The target is the chemotaxis protein CheW from Clostridium.

Target sequence: MDYEKILIFNIAGSEFAISIKEVHRILNQCHITFIPEKEYFIEGIIDYSDDVLNVINLAKLFSIEERDEEELTLIIVTKEDKKVALKTNGVSKIIDLNLENKKSIPQLAFEEGNFFSEVVKFEGKLVILLDIEKILRFA

Starting nanobody, numbered sequentially along the chain: QVQLQESGGGLVQAGGSLRLSCVASGRIDPDNLMVWFRQAPGKERKFVAAILLGPKKYAESVKGRFTISRDNAKNTVHLQMNSLKPEDTAVYYCHSEDLFSGVQYWGKGTQVTVSS

The predicted pose of the binder on its target:
Amino acid sequence: MDYEKILIFNIAGSEFAISIKEVHRILNQCHITFIPEKEYFIEGIIDYSDDVLNVINLAKLFSIEERDEEELTLIIVTKEDKKVALKTNGVSKIIDLNLENKKSIPQLAFEEGNFFSEVVKFEGKLVILLDIEKILRFA
Amino acid sequence: QVQLQESGGGLVQAGGSLRLSCVASGRIDPDNLMVWFRQAPGKERKFVAAILLGPKKYAESVKGRFTISRDNAKNTVHLQMNSLKPEDTAVYYCHSEDLFSGVQYWGKGTQVTVSS
Repeated sequence: MDYEKILIFNIAGSEFAISIKEVHRILNQCHITFIPEKEYFIEGIIDYSDDVLNVINLAKLFSIEERDEEELTLIIVTKEDKKVALKTNGVSKIIDLNLENKKSIPQLAFEEGNFFSEVVKFEGKLVILLDIEKILRFA
Repeated sequence: QVQLQESGGGLVQAGGSLRLSCVASGRIDPDNLMVWFRQAPGKERKFVAAILLGPKKYAESVKGRFTISRDNAKNTVHLQMNSLKPEDTAVYYCHSEDLFSGVQYWGKGTQVTVSS
């Protein structure tokens, strides 16, 4: 049986996941500097160590309605020397995902700009797996 | 067992608005993929909009004008269509798919006609 560790997190009531191997850091309290005139999905920037990272608003990227007073959790992801921060509404847990339980999302609905590669059911709930590489190239 | 029924179609002038509804006869899992397609006479059926959980996706031709939404308590999916154009004229179909079982449901469609 092949397994992959995934980090499950929430965005506006929906659950998403990424491979733990792509997670660099989780920040629960962070000041985001707002930047006008950026792409609609850029919330702002943060200072992290010696870097300035874009903060991607995943809810806006996915056309999900936000609530301004939800908790803020940033997940810093890295792939191929690129780092960005993902704005989320909280990290739930880390689980071992059985790779046999993944299903592809039909191309008819999410062909272009598809950041969702697969879905999995965990404890009776659907969790959407994100394609971090596509998100990083888009940003 | 589950049947989808669209409503809200009709004749409207260019620039007008319509709100389509798709009601399921039985309980549809909130996790089902819900999609609107449309088919103009003599043309292939084309994707319009989809919603999976919270995430939504739109065809470029309707982005900014159409909004998909779902009300799980009422087993209903809506398509709000604003700033309608004659090229939006088509039969609009509601579609549901359970991503794990592959079970699909289709509605019978509702006609939307946009006159100039």

All structures and binding effects described here are predicted by computation, and none has been measured.

What does K56W do in the nanobody's CDR2? Predicted affinity decreases. Tryptophan rests against target S63, but the backbone hydrogen bond from K56 to target F62 disappears, as does the one from binder G54 to target S14. The new packing seems a poor trade for two bonds that position the loop.

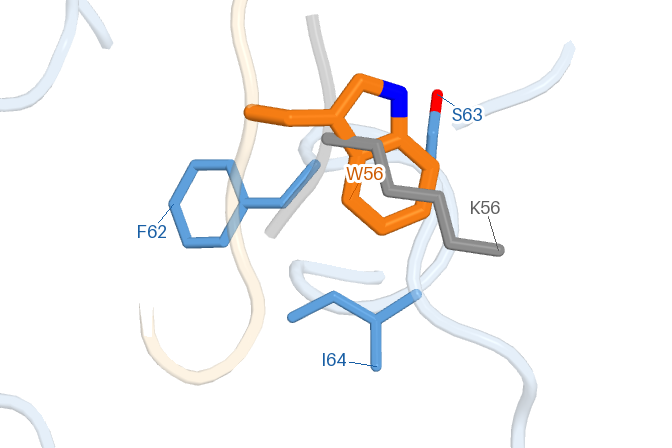
K56W near target F62, S63 and I64, with the old side chain in gray, the new in orange and the target in blue. The close-ups each come from a single predicted structure, whose polar contacts are dashed; some don't hold up in repeat predictions, and the text doesn't count them.

How does CDR2 respond to L52Y and P55L together? Predicted binding is reduced. L52 touches target L126 and I128, while P55 lies against target F16, I64, F116 and I128. The mutant cannot be placed reliably, so crowding by either larger side chain is only a guess.

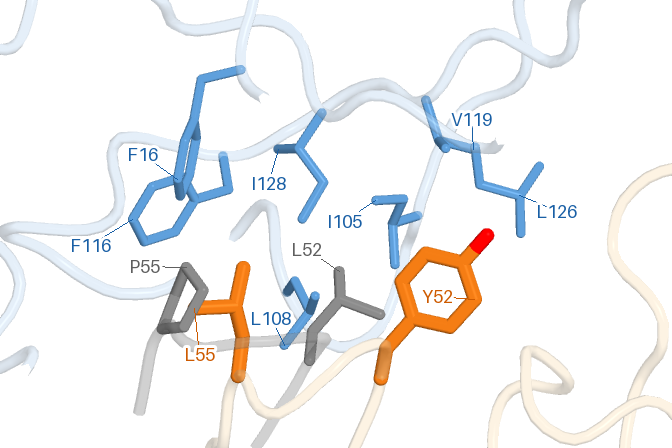
L52Y and P55L with target F16, F116, L126 and I128.

What about L33V, a shorter side chain in CDR1? It is predicted to be harmful. Both leucine and valine touch target A109, so the contacts do not explain the difference.

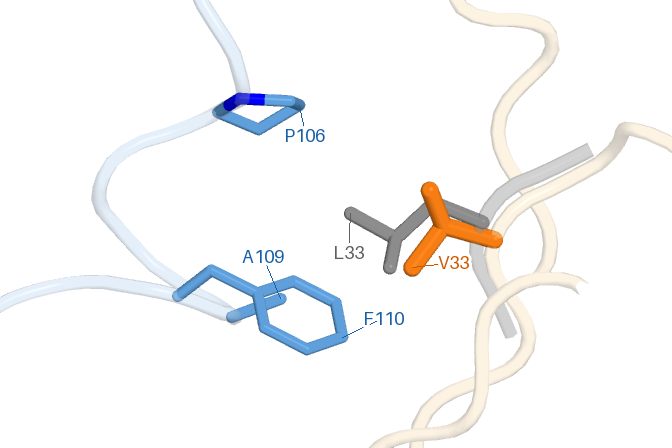
L33V beside target P106, A109 and F110.

What happens with K57L in CDR2? Predicted affinity increases. Lysine lies against target F110, whereas leucine meets target N114, and binder framework residue F47 gains contact with target L108. A compact, uncharged side chain may settle more easily against this stretch. K57L enters the parent sequence.

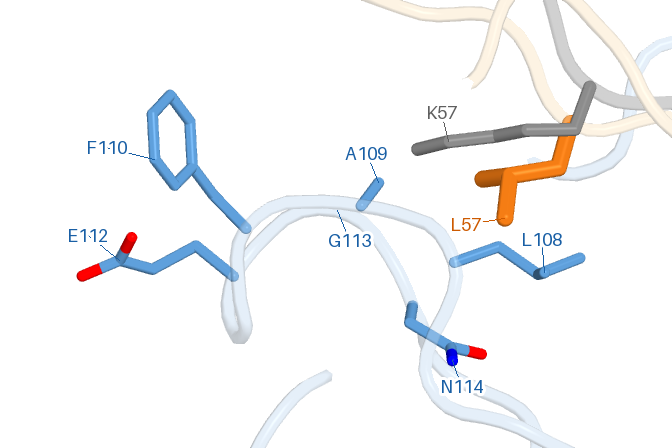
K57L with target L108, F110 and N114.

Does the neighboring substitution Y58L matter? Predicted binding is essentially unchanged. Tyrosine only grazes target S63 and leucine makes no lasting contact, so there seems little to lose. The parent sequence keeps Y58.

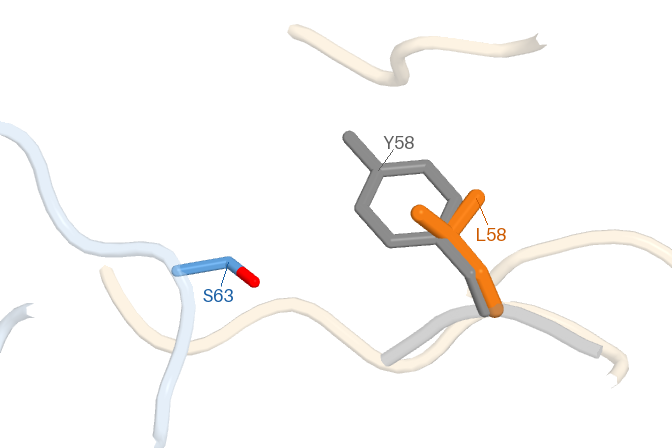
Y58L near target S63.

And if position 57 shrinks, with L57V? The substitution is predicted to be harmless, though no gain. Valine touches target F116 in place of N114, suggesting that either modest aliphatic side chain can find a partner here. Leucine stays.

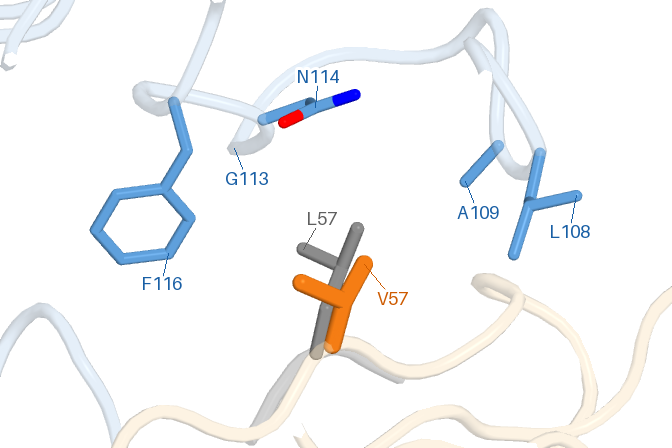
L57V with target N114 and F116.

How does a polar ring fare in CDR1, with L33H? The predicted effect is negative. Leucine now rests on target P106, while histidine merely brushes target I105 and L108. Other contacts shift too: binder L52 trades target L126 for F116, and binder F100 loses target V119. Histidine may be a poor substitute for leucine's nonpolar surface.

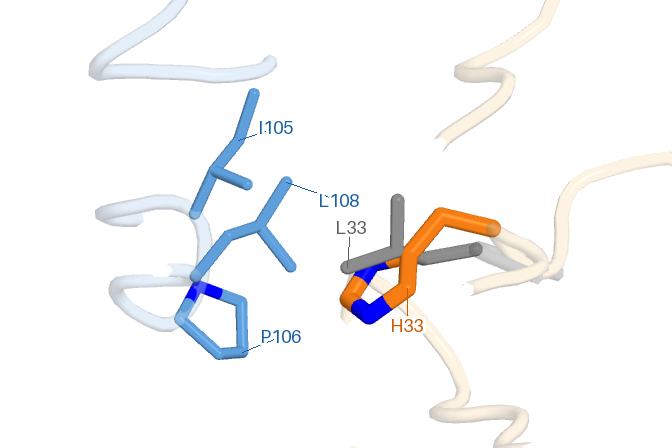
L33H with target I105, P106 and L108.

What comes of L53Y in CDR2? Predicted affinity stays about level. Tyrosine keeps leucine's contacts with target L126 and I128, adds V127, and hydrogen bonds to the target backbone at E15 and I128. However, binder L33, F47 and P55 each lose a contact, which may offset these gains and others nearby. The substitution is not kept.

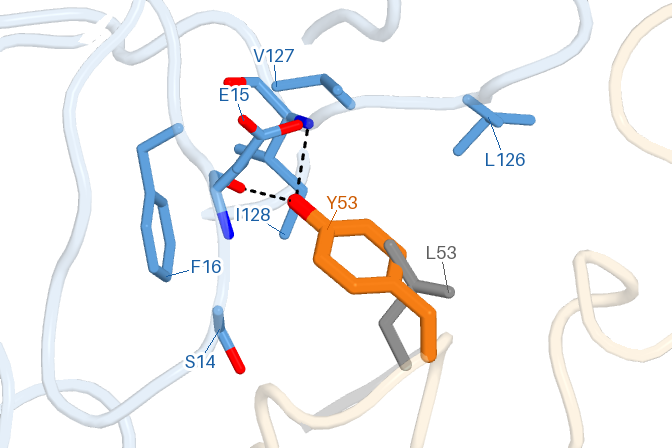
L53Y with target E15, L126, V127 and I128.

What follows from pairing P55A in CDR2 with E97D in CDR3? Predicted binding is improved. Alanine gives up target I128 but retains F16, I64 and F116. Where E97 hardly reaches target P106, the shorter aspartate hydrogen bonds to target Q107, and binder L33 and F37 gather against that same glutamine. Either substitution could be responsible, and both join the parent sequence.

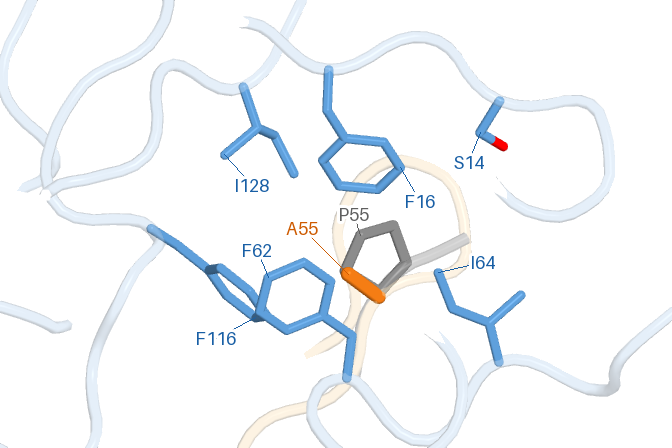
P55A among target F16, I64, F116 and I128.

Does an added charge in CDR3, Q104E, make a difference? The predicted effect is neutral. Glutamine just skims target Q107 and glutamate has no stable partner, as expected at the edge of an interface. Q104 remains.

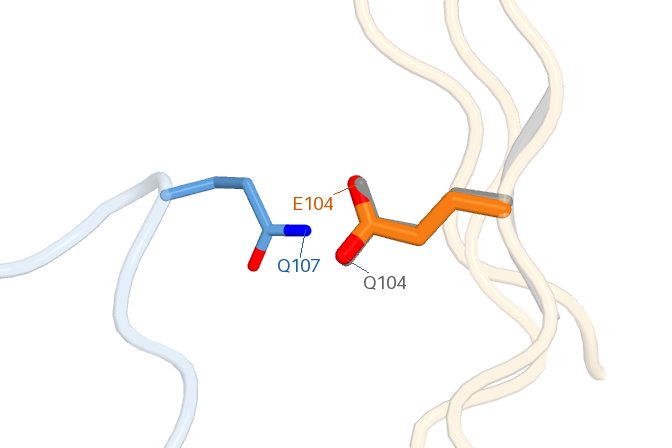
Q104E near target Q107.

What do L33M and A55D do together? Predicted affinity decreases sharply. Methionine adds target I105 and L108 to leucine's contact with Q107. Aspartate puts a charge against hydrophobic target F16, F116 and I128, and CDR2 loses hydrogen bonds to target S14, F62 and S63. Burying that charge is a plausible cause, although methionine may share the blame.

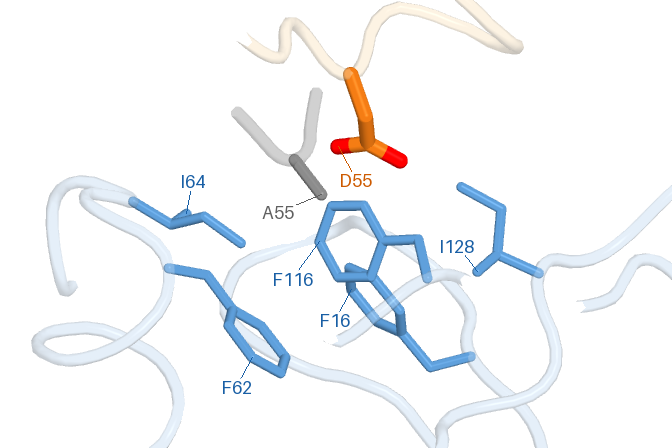
A55D with target F16, I64, F116 and I128.

What if L53Y returns alongside F100I in CDR3? The pair is predicted to be harmful. Tyrosine still touches target L126 and I128, with a hydrogen bond to the L126 backbone in place of leucine's backbone bond to target S14. Isoleucine bonds through its backbone to target K103 and keeps K121 and L126, but loses phenylalanine's packing against N101, K103, V119 and V120. Since L53Y was neutral in an earlier parent sequence, the missing ring is the likelier cause.

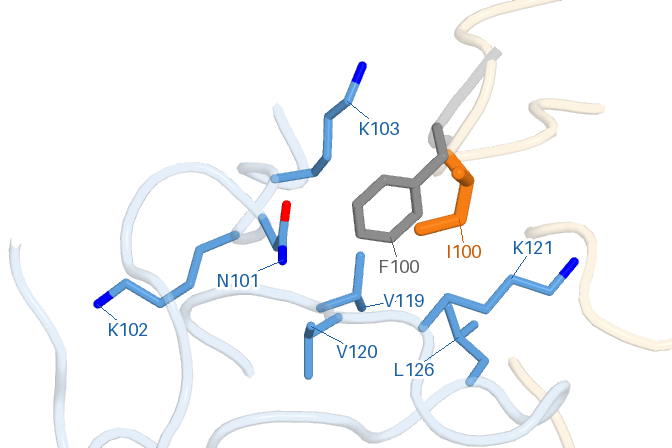
F100I with target K103, V119, V120, K121 and L126.

What happens when L53G removes that CDR2 side chain altogether? Predicted affinity increases greatly. Glycine surrenders leucine's packing on target L126 and I128, but its neighbors step in. Binder L52 regains L126, D31 hydrogen bonds to the L126 backbone, and G54 takes over the backbone bond to target S14. Glycine may give the loop room or flexibility that neither leucine nor tyrosine allows. L53G is carried into the parent sequence.

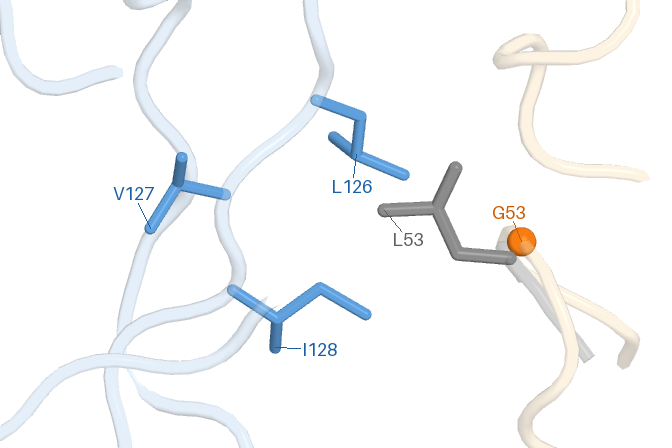
L53G beside target L126, V127 and I128.

What does glycine do in CDR3, with F100G? Predicted binding is reduced. Phenylalanine spans target K103, V119, V120, K121 and L126, while glycine only grazes K103, and binder L99 loses target I105. As with isoleucine, the result suggests that this surface favors a broad ring.

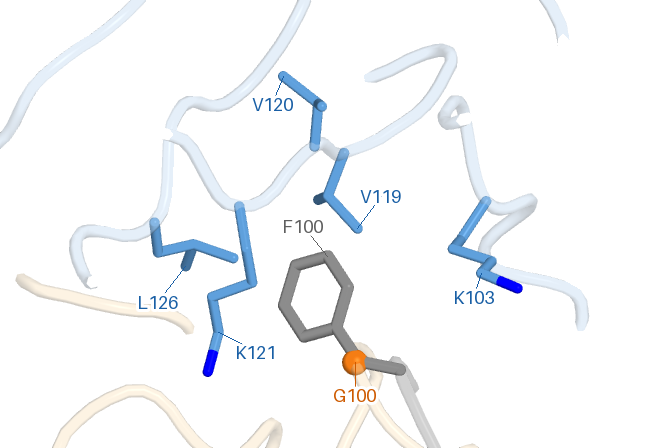
F100G with target K103, V119, V120, K121 and L126.

And in CDR1, with D31G? The predicted effect is strongly negative. The hydrogen bond to the backbone of target L126 vanishes. Farther away, binder L33 and F37 leave target Q107, and A55 leaves target I64. Despite some new contacts elsewhere, this suggests that aspartate helps hold the whole nanobody in position.

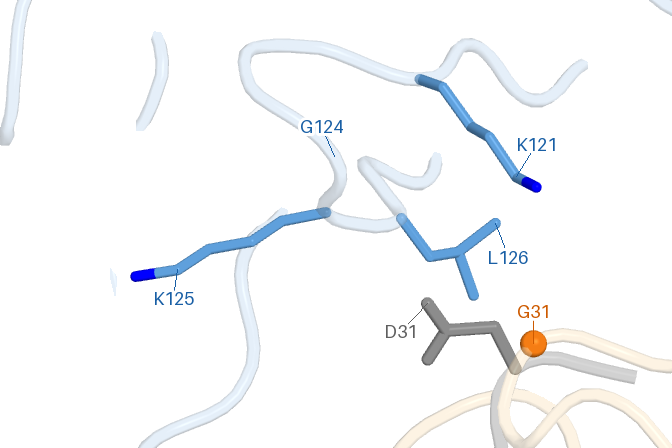
D31G near target K121, K125 and L126.

What results from restoring proline with A55P, together with Q104E? Predicted affinity falls steeply. Proline adds target S14 and I128 to alanine's contacts, while glutamate again finds no steady partner. Binder D31 swaps its bond to target L126 for a salt bridge with target K121, and L33 and F37 lose target Q107. Q104E alone was neutral earlier, so proline's rigidity is the stronger suspect, though the background has since changed.

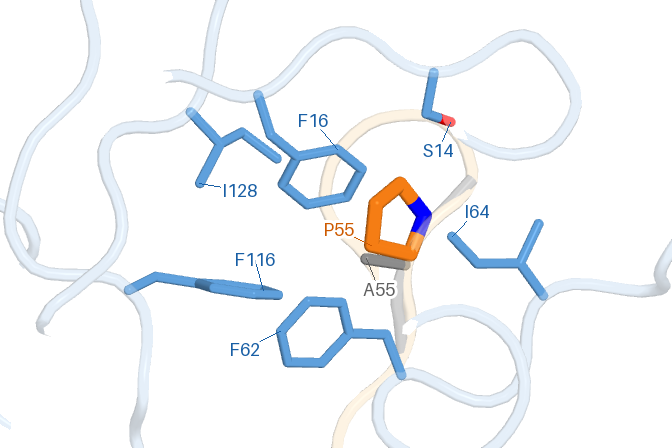
A55P with target S14, F16, I64, F116 and I128.

How does G54I play out in CDR2? It is predicted to be harmful. Isoleucine touches target S14 and I64 but forfeits glycine's backbone bond to S14. Again binder D31 switches from target L126 to K121, and L33 and F37 lose target Q107. A branched side chain probably distorts this part of the loop.

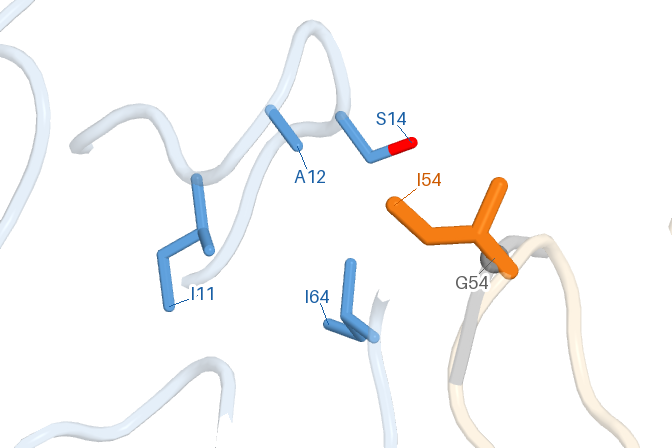
G54I with target S14 and I64.

What about an aromatic ring farther along CDR2, with L57F? Predicted binding is greatly reduced. Leucine by now nestles against target L108, E111, G113 and N114, whereas phenylalanine touches L108 and F116. Binder A55 loses target I64, and the hydrogen bonds from K56 to target S63 and from D97 to target Q107 break. Since valine was tolerated, the ring is probably too bulky.

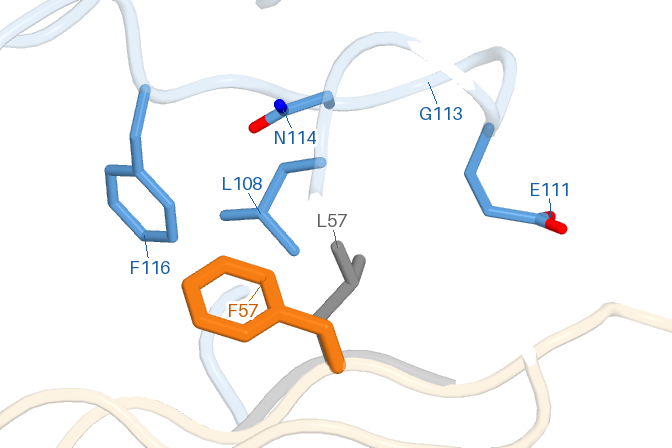
L57F with target L108, E111, G113, N114 and F116.

The best design overall carries L53G, P55A, K57L and E97D, and its predicted binding is much improved over the start, with a confidently modelled interface.

Final sequence: QVQLQESGGGLVQAGGSLRLSCVASGRIDPDNLMVWFRQAPGKERKFVAAILGGAKLYAESVKGRFTISRDNAKNTVHLQMNSLKPEDTAVYYCHSDDLFSGVQYWGKGTQVTVSS

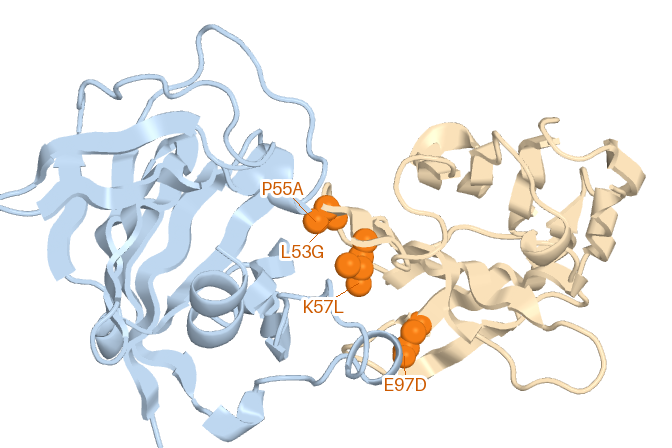
The final complex, with the target in pale blue, the binder in pale orange and side chains that differ from the start as orange spheres.

What, then, does CheW want from a binder? The predictions favor a compact CDR2, with glycines at 53 and 54 and a small, uncharged alanine at 55 against target F16, I64 and F116. Backbone hydrogen bonds run from binder G54 to target S14 and from K56 to target F62, while binder L52 covers target L126 and I128. Position 57 suits a modest aliphatic side chain, leucine or valine.

Beyond CDR2, the predictions favor aspartate at 31, bonded to the backbone of target L126, and phenylalanine at 100, lying across target V119, V120 and K121. They also favor leucine at 33, which joins binder V35, F37, H95 and D97 around target Q107, with the last two supplying hydrogen bonds. Binder positions 58 and 104 appear to matter little.

The predictions argue against bulky side chains at binder positions 54, 56 and 57, against stripping 31 or 100 to glycine, and probably against charge or proline at 55. Extra contacts at one residue seem worth little when they cost the hydrogen bonds that hold the loops in place.